Scientist: The target is a bacterial single-stranded DNA-binding protein. Where is the site?

Colleague: On a set of strands and their connecting loops. All structures and effects here are a structural model's predictions, plausible but unverified.

Scientist: The target sequence is: MNKVILMGRLTKKPEVKYTQQNVAVARYTLAVARRFQQKGQSEVDFINCITFGKSAEFAQKYLNKGKQIAIVGKIQVRSWENENSQKQWSTEVIVEEQYFADSKVNETEGNSFNTVEQSDDDLPF

The starting nanobody, numbered sequentially along its chain, is: QVQLVESGGGLVQVGGSLRLSCVVSGSVSGVNTVGWYRQAPGKRREMVADIERDGLILYAGSVKGRFTISRDNAKKTSYLQMNNVKPEDTGVYYCRLESSRDYWGQGTQVTVSS

Take R53H/Y59K. In the binder's CDR2, Arg53 rests on target Trp80, while Tyr59 touches target Gln20 and forms a backbone hydrogen bond with target Tyr18. Stronger or weaker?

Colleague: Weaker, the model predicts. Both new residues keep those contacts and Lys59 adds a hydrogen bond to target Asn22, but the pose shifts and binder Lys64 leaves Tyr18. Extra contacts apparently need not mean a better fit.

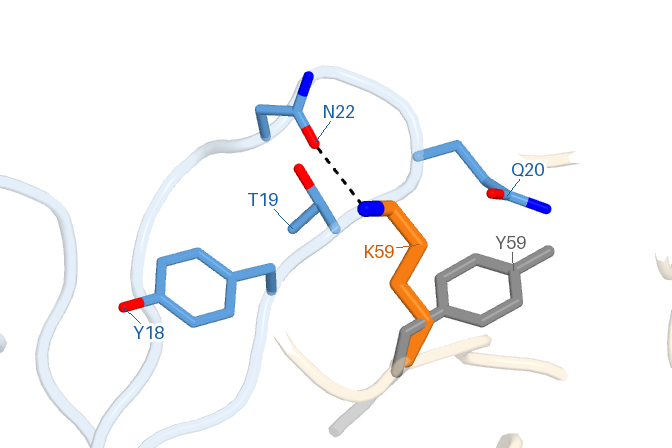
Y59K near target Tyr18, Gln20 and Asn22, with the old side chain gray, the new one orange and target residues blue. Here and below, any dashes link polar atoms that lie close in one sampled model; the text goes by what most predictions agree on, which may be fewer bonds.

Scientist: Consider V31P/L58V. Val31 in CDR1 has no steady contact; Leu58 in CDR2 packs against target Lys17, Thr19 and Val25. Which way would binding move?

Colleague: Sharply downward, by prediction, with no reliable pose. The shorter valine may underfill that patch, or proline may distort CDR1.

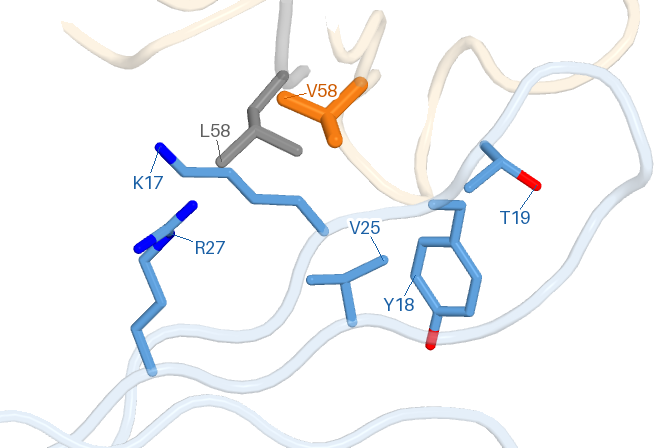
L58V near target Lys17, Thr19 and Val25.

Scientist: Does V28Y/L56Y/Y59P improve binding? Val28 in CDR1 grazes target Glu83, Leu56 in CDR2 grazes target Arg27 and Arg78, and Tyr59 pairs with target Tyr18.

Colleague: No, predicted binding is far worse, without a dependable pose. Proline lacks an amide hydrogen and could break the backbone pairing, though the bulky tyrosines may also interfere.

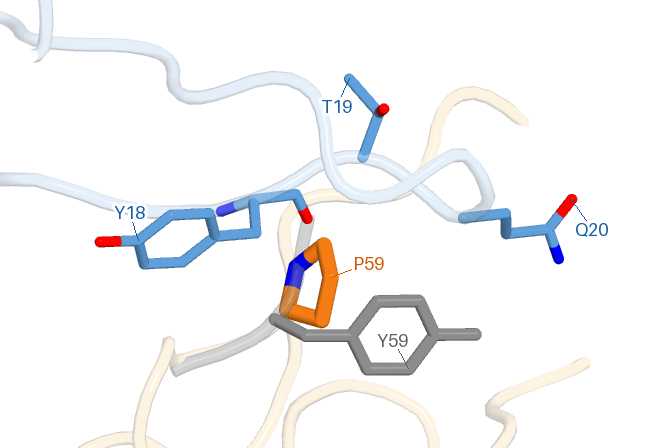
Y59P laid onto the earlier pose, near target Tyr18, Thr19 and Gln20.

Scientist: Summarise R53S/Y59Q, which replaces the residues touching target Trp80, Tyr18 and Gln20.

Colleague: Reduced binding is predicted. Ser53 still touches Trp80 and Gln59 keeps the backbone bond, but the pose shifts and contact with Gln20 goes. Tyrosine's ring may help seat the binder, though position 53 changes too.

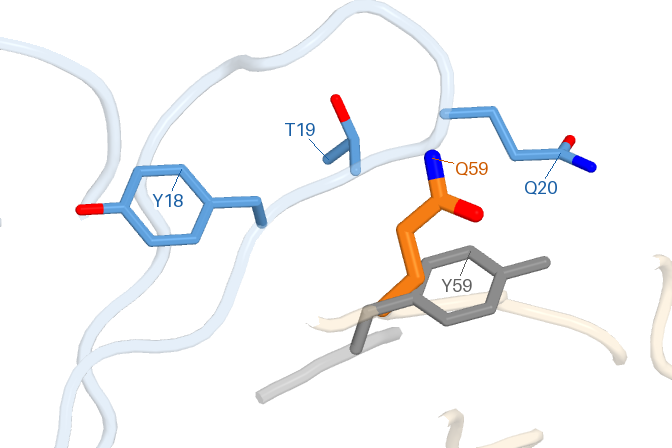
Y59Q near target Tyr18, Thr19 and Gln20.

Scientist: Would E52Y/R53N be stronger or weaker? Glu52 in CDR2 forms a salt bridge with target Arg27, and Arg53 lies on target Trp80.

Colleague: Much weaker, it seems, and the model finds no convincing pose. Swapping an acid for a bulky ring beside the target's arginines is a plausible cause, but Asn53 may contribute.

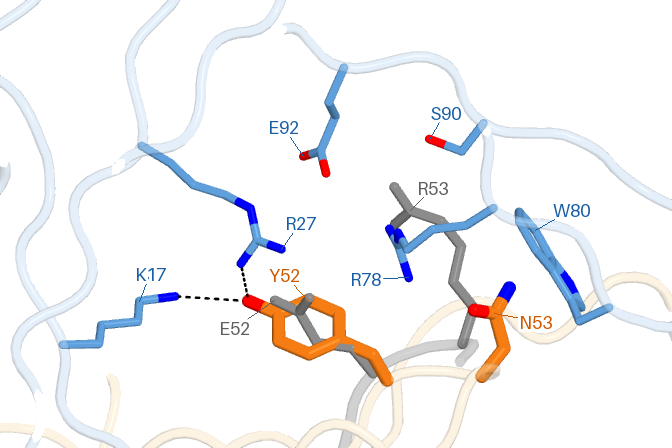
E52Y/R53N near target Arg27, Arg78 and Trp80.

Scientist: Suppose the parent sequence acquires V34I/I57P. Val34 in CDR1 has no steady contact, and Ile57 in CDR2 only brushes target Tyr18, Thr19 and Gln20. Where does binding go?

Colleague: Probably nowhere; the prediction stays flat, so the parent sequence stands. Both positions remain peripheral, which may explain the tolerance. Binder Val31 takes over from Arg53 on target Trp80, and binder Asp54 loses its salt bridge to target Arg78.

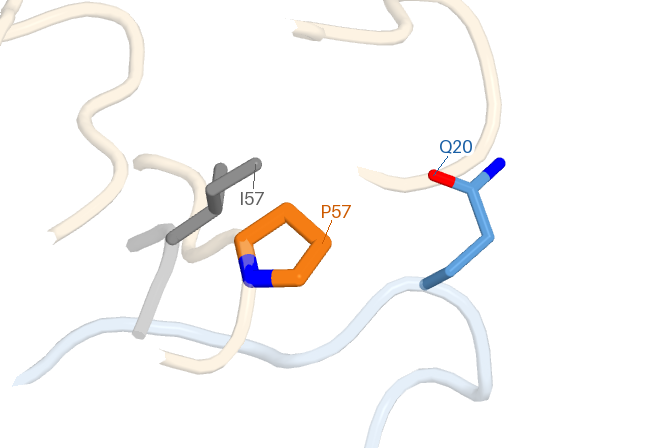
I57P near target Gln20.

Scientist: Does V28H/S29T/E52K help? Val28 skims target Glu83, Ser29 in CDR1 has no steady partner, and Glu52 pairs with target Arg27.

Colleague: No, predicted binding stays about the same, and nothing is kept. The pose shifts, and His28 and CDR3's Ser99 and Ser100 hydrogen-bond to Glu83. However, Lys52 faces the like-charged Arg27, and binder Asp50 loses its salt bridge to target Lys17. Gains and losses may cancel.

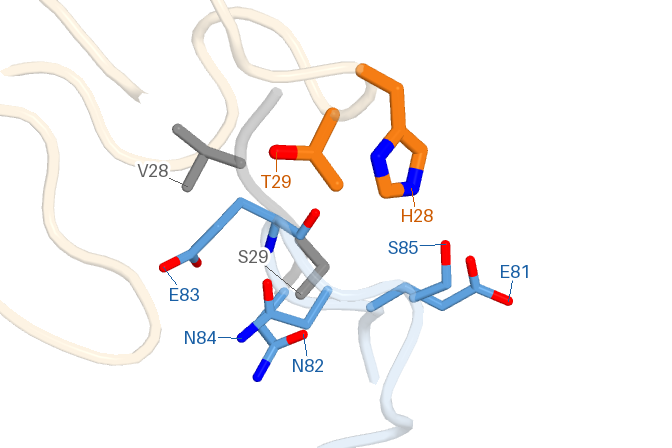
V28H/S29T near target Glu81, Asn82 and Glu83, with the old binder laid onto the new pose.

Scientist: Summarise V28H/V31I/N32K, all in CDR1. Val28 grazes target Glu83, Val31 has no steady contact, and Asn32 brushes target Trp80.

Colleague: Enhanced binding is predicted, and this becomes the parent sequence. His28 packs on Glu83, which binder Ser99 and Ser100 again hydrogen-bond, while Ile31 and Lys32 make no steady contact. Gripping that loop with Glu52 intact probably helps, though no mutation is isolated.

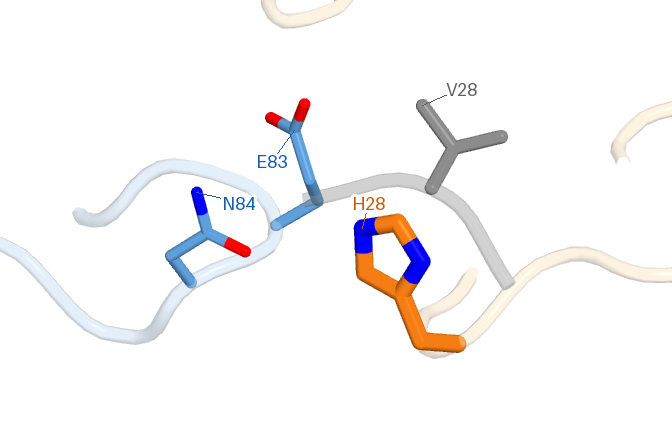
V28H near target Glu83 and Asn84, with the old binder laid onto the new pose.

Scientist: Is R53V/I57A stronger or weaker? Arg53 sits on target Trp80, and Ile57 lightly touches target Tyr18, Thr19 and Gln20.

Colleague: Stronger, the model suggests, so both mutations carry forward. Val53 packs on target Arg78 as well as Trp80, and Ala57 stays peripheral. Binder Glu52 gains a salt bridge to Arg78, while binder Ser27 and Ser29 reach target Glu83 and Glu81. A compact, uncharged side chain plausibly suits Arg78 better than another arginine does.

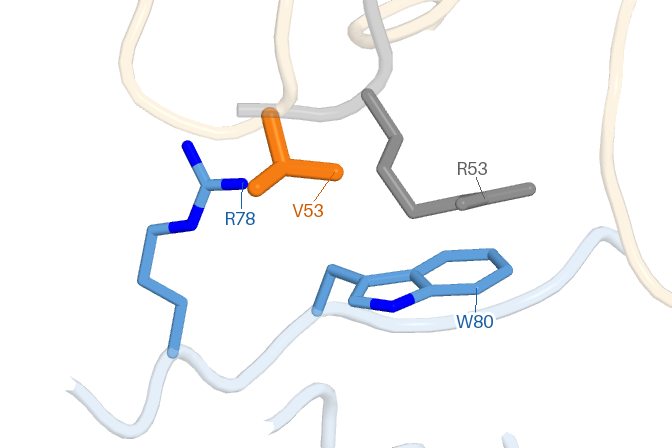
R53V near target Arg78 and Trp80.

Scientist: Where would S27D/D54N move binding? Ser27 in CDR1 touches target Glu83, and Asp54 in CDR2 forms a salt bridge with target Arg78.

Colleague: Far downward, most likely. Asn54 only grazes target Arg78 and Phe125, Asp27 has no steady contact, and binder Val2, His28 and Ser29 lose their hold around Glu81 and Glu83. The mutant removes an acid beside an arginine and adds one near glutamates; either could hurt.

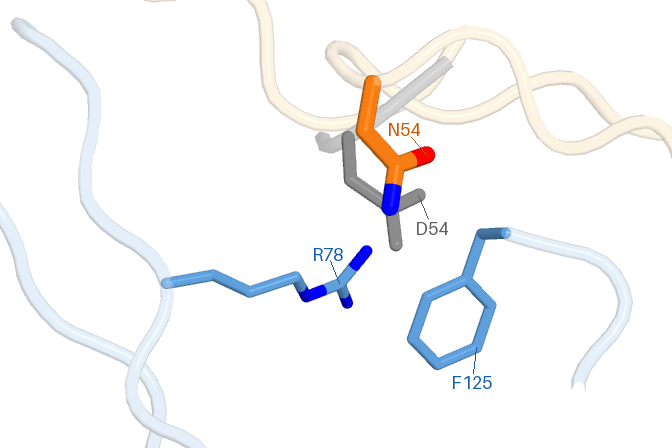
D54N near target Arg78 and Phe125.

Scientist: Does H28G/D54P/S99T bind better? In this parent sequence, His28 and Ser99 hydrogen-bond to target Glu83, and Asp54 pairs with target Arg78.

Colleague: No, it is predicted to bind worse. None of the new residues makes steady contact, and binder Val2, Ser27 and Ser29 disengage too. Losing both the salt bridge and loop contacts probably explains it.

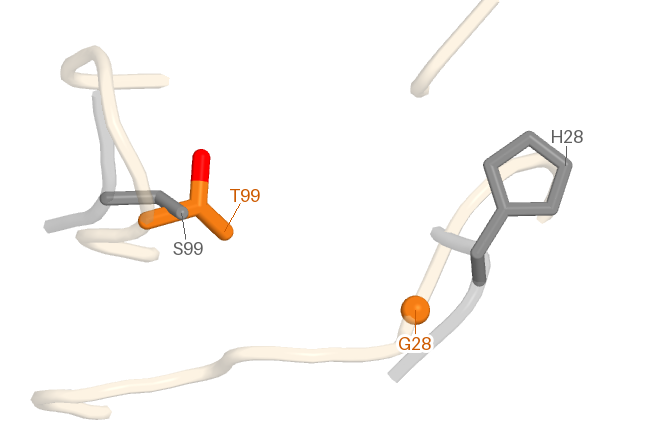
H28G/S99T, with the old binder laid onto the new pose and no target residue close enough to draw.

Scientist: Summarise S29K/V53P/R101K. Ser29 hydrogen-bonds to the backbone of target Glu81 and Asn82, Val53 packs on target Arg78 and Trp80, and Arg101 in CDR3 has no steady partner.

Colleague: Greatly reduced binding is predicted. The pose shifts, neither lysine engages, Pro53 keeps only Trp80, and binder Val2, Ser27 and His28 let go of target Glu83. Proline may reshape CDR2, or Lys29 may unsettle CDR1.

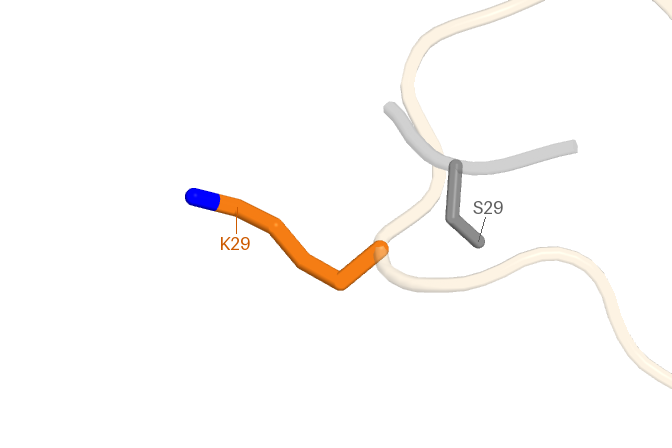
S29K, with the old binder laid onto the new pose and no target residue close enough to draw.

Scientist: Would S29A/E52T be stronger or weaker? Ser29 bonds to target Glu81 and Asn82, and Glu52 bridges target Arg27 and Arg78.

Colleague: Weaker, according to the model. Ala29 merely brushes target Glu83, and Thr52 has no steady contact. Giving up both salt bridges is a likely cost, although binder Ser27, His28 and Val53 also lose contacts.

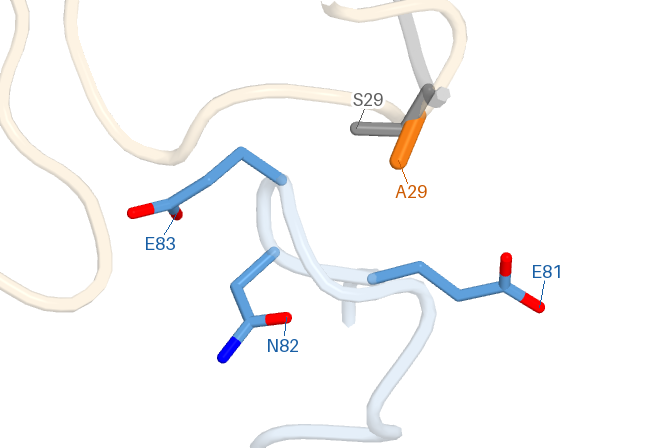
S29A near target Glu81, Asn82 and Glu83.

Scientist: Which way does S29L/G30L move binding? Ser29 has those bonds to target Glu81 and Asn82, and neighbouring Gly30 has no steady contact.

Colleague: Upward, most likely, making this the parent sequence. Leu29 has no steady partner, Leu30 grazes target Trp80 and Glu81, and binder His28 moves its hydrogen bond from target Glu83 to Glu81's backbone. The contacts don't explain the gain, but Ser29's bonds appear dispensable.

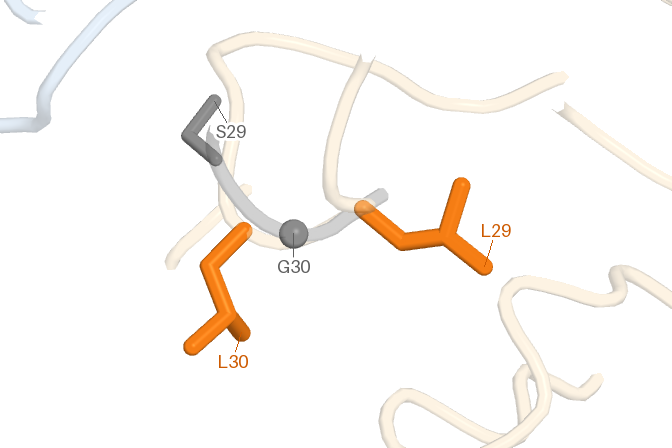
S29L/G30L, with the old binder laid onto the new pose and no target residue close enough to draw.

Scientist: Does S27Y/E52M/L58I improve binding? Ser27 now skims target Glu83, Glu52 bridges target Arg27 and Arg78, and Leu58 covers target Lys17, Thr19 and Val25.

Colleague: No, predicted binding is far worse. Tyr27 engages target Glu81, Asn82 and Glu83, but Met52 only packs on Arg27, and Ile58 misses Thr19. Binder Asp50 loses its salt bridge, and His28 and Ser99 lose backbone-directed hydrogen bonds. The lost charge pairing probably outweighs the new contacts.

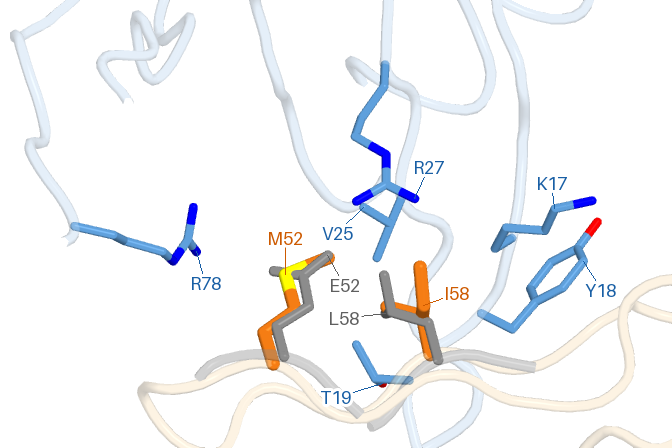
E52M/L58I near target Lys17, Thr19, Val25, Arg27 and Arg78.

Scientist: Summarise H28V/L30G/V53R. His28 bonds to target Glu81, Leu30 brushes target Trp80 and Glu81, and Val53 rests on Trp80.

Colleague: Greatly reduced binding is predicted. Arg53 still touches Trp80, but Val28 and Gly30 have no steady contact, and binder Val2 and Ser99 release target Glu83. Restoring these starting residues together seems to loosen the hold on that loop.

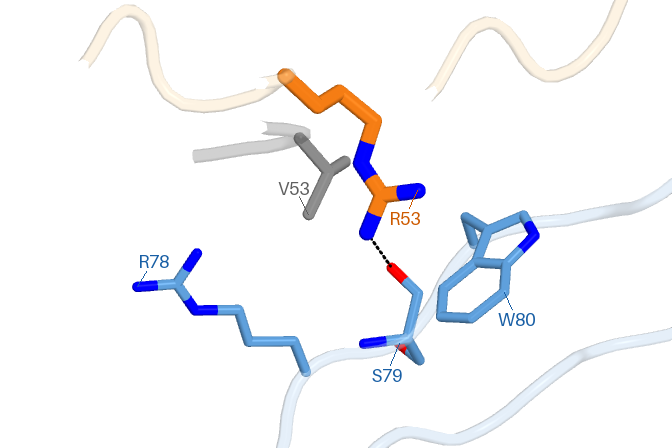
V53R near target Arg78, Ser79 and Trp80.

Scientist: Which design comes out best overall?

Colleague: The one carrying V28H/S29L/G30L/V31I/N32K/R53V/I57A. It is predicted to bind far better than the start, with a confidently modelled interface.

Its sequence is: QVQLVESGGGLVQVGGSLRLSCVVSGSHLLIKTVGWYRQAPGKRREMVADIEVDGLALYAGSVKGRFTISRDNAKKTSYLQMNNVKPEDTGVYYCRLESSRDYWGQGTQVTVSS

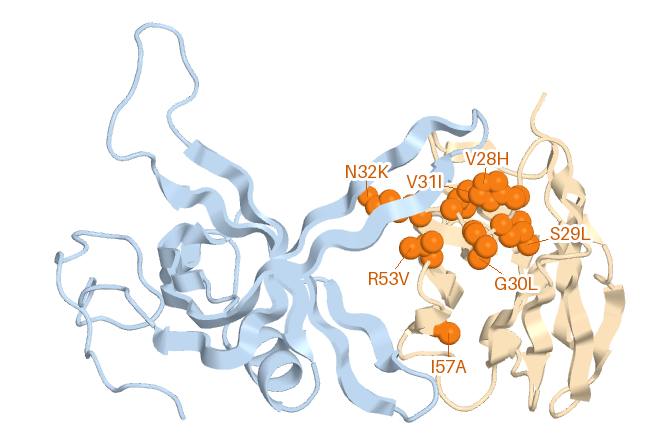
The final complex, with the target pale blue, the binder pale orange and side chains that differ from the start as orange spheres.

Scientist: So what does this target want from a binder?

Colleague: The predictions favor acids facing its basic patch: binder Asp50 against target Lys17, Glu52 against Arg27 and Arg78, and Asp54 against Arg78. They also favor hydrophobic packing from binder Met47 on target Lys17, Leu58 across Lys17, Thr19 and Val25, and a compact Val53 on Trp80, which binder Lys32 also touches in the final model. Binder Tyr59 supplies backbone pairing with target Tyr18 and packs on Thr19 and Gln20.

Around the target's acidic loop, they favor hydrogen-bonding side chains: binder His28 to Glu81's backbone, and Ser99, Ser100 and Tyr103 to Glu83. The binder's leucines at 29 and 30 are favored as a pair, for unclear reasons, while positions 34 and 57 seem tolerant.

The predictions argue against removing the acids at binder positions 52 and 54, adding one at 27, putting beta-branched residues at 58, or replacing Tyr59. They also disfavor proline at 31, 53, 54 and 59. Every mutant combines mutations, so these single-position preferences remain inferences.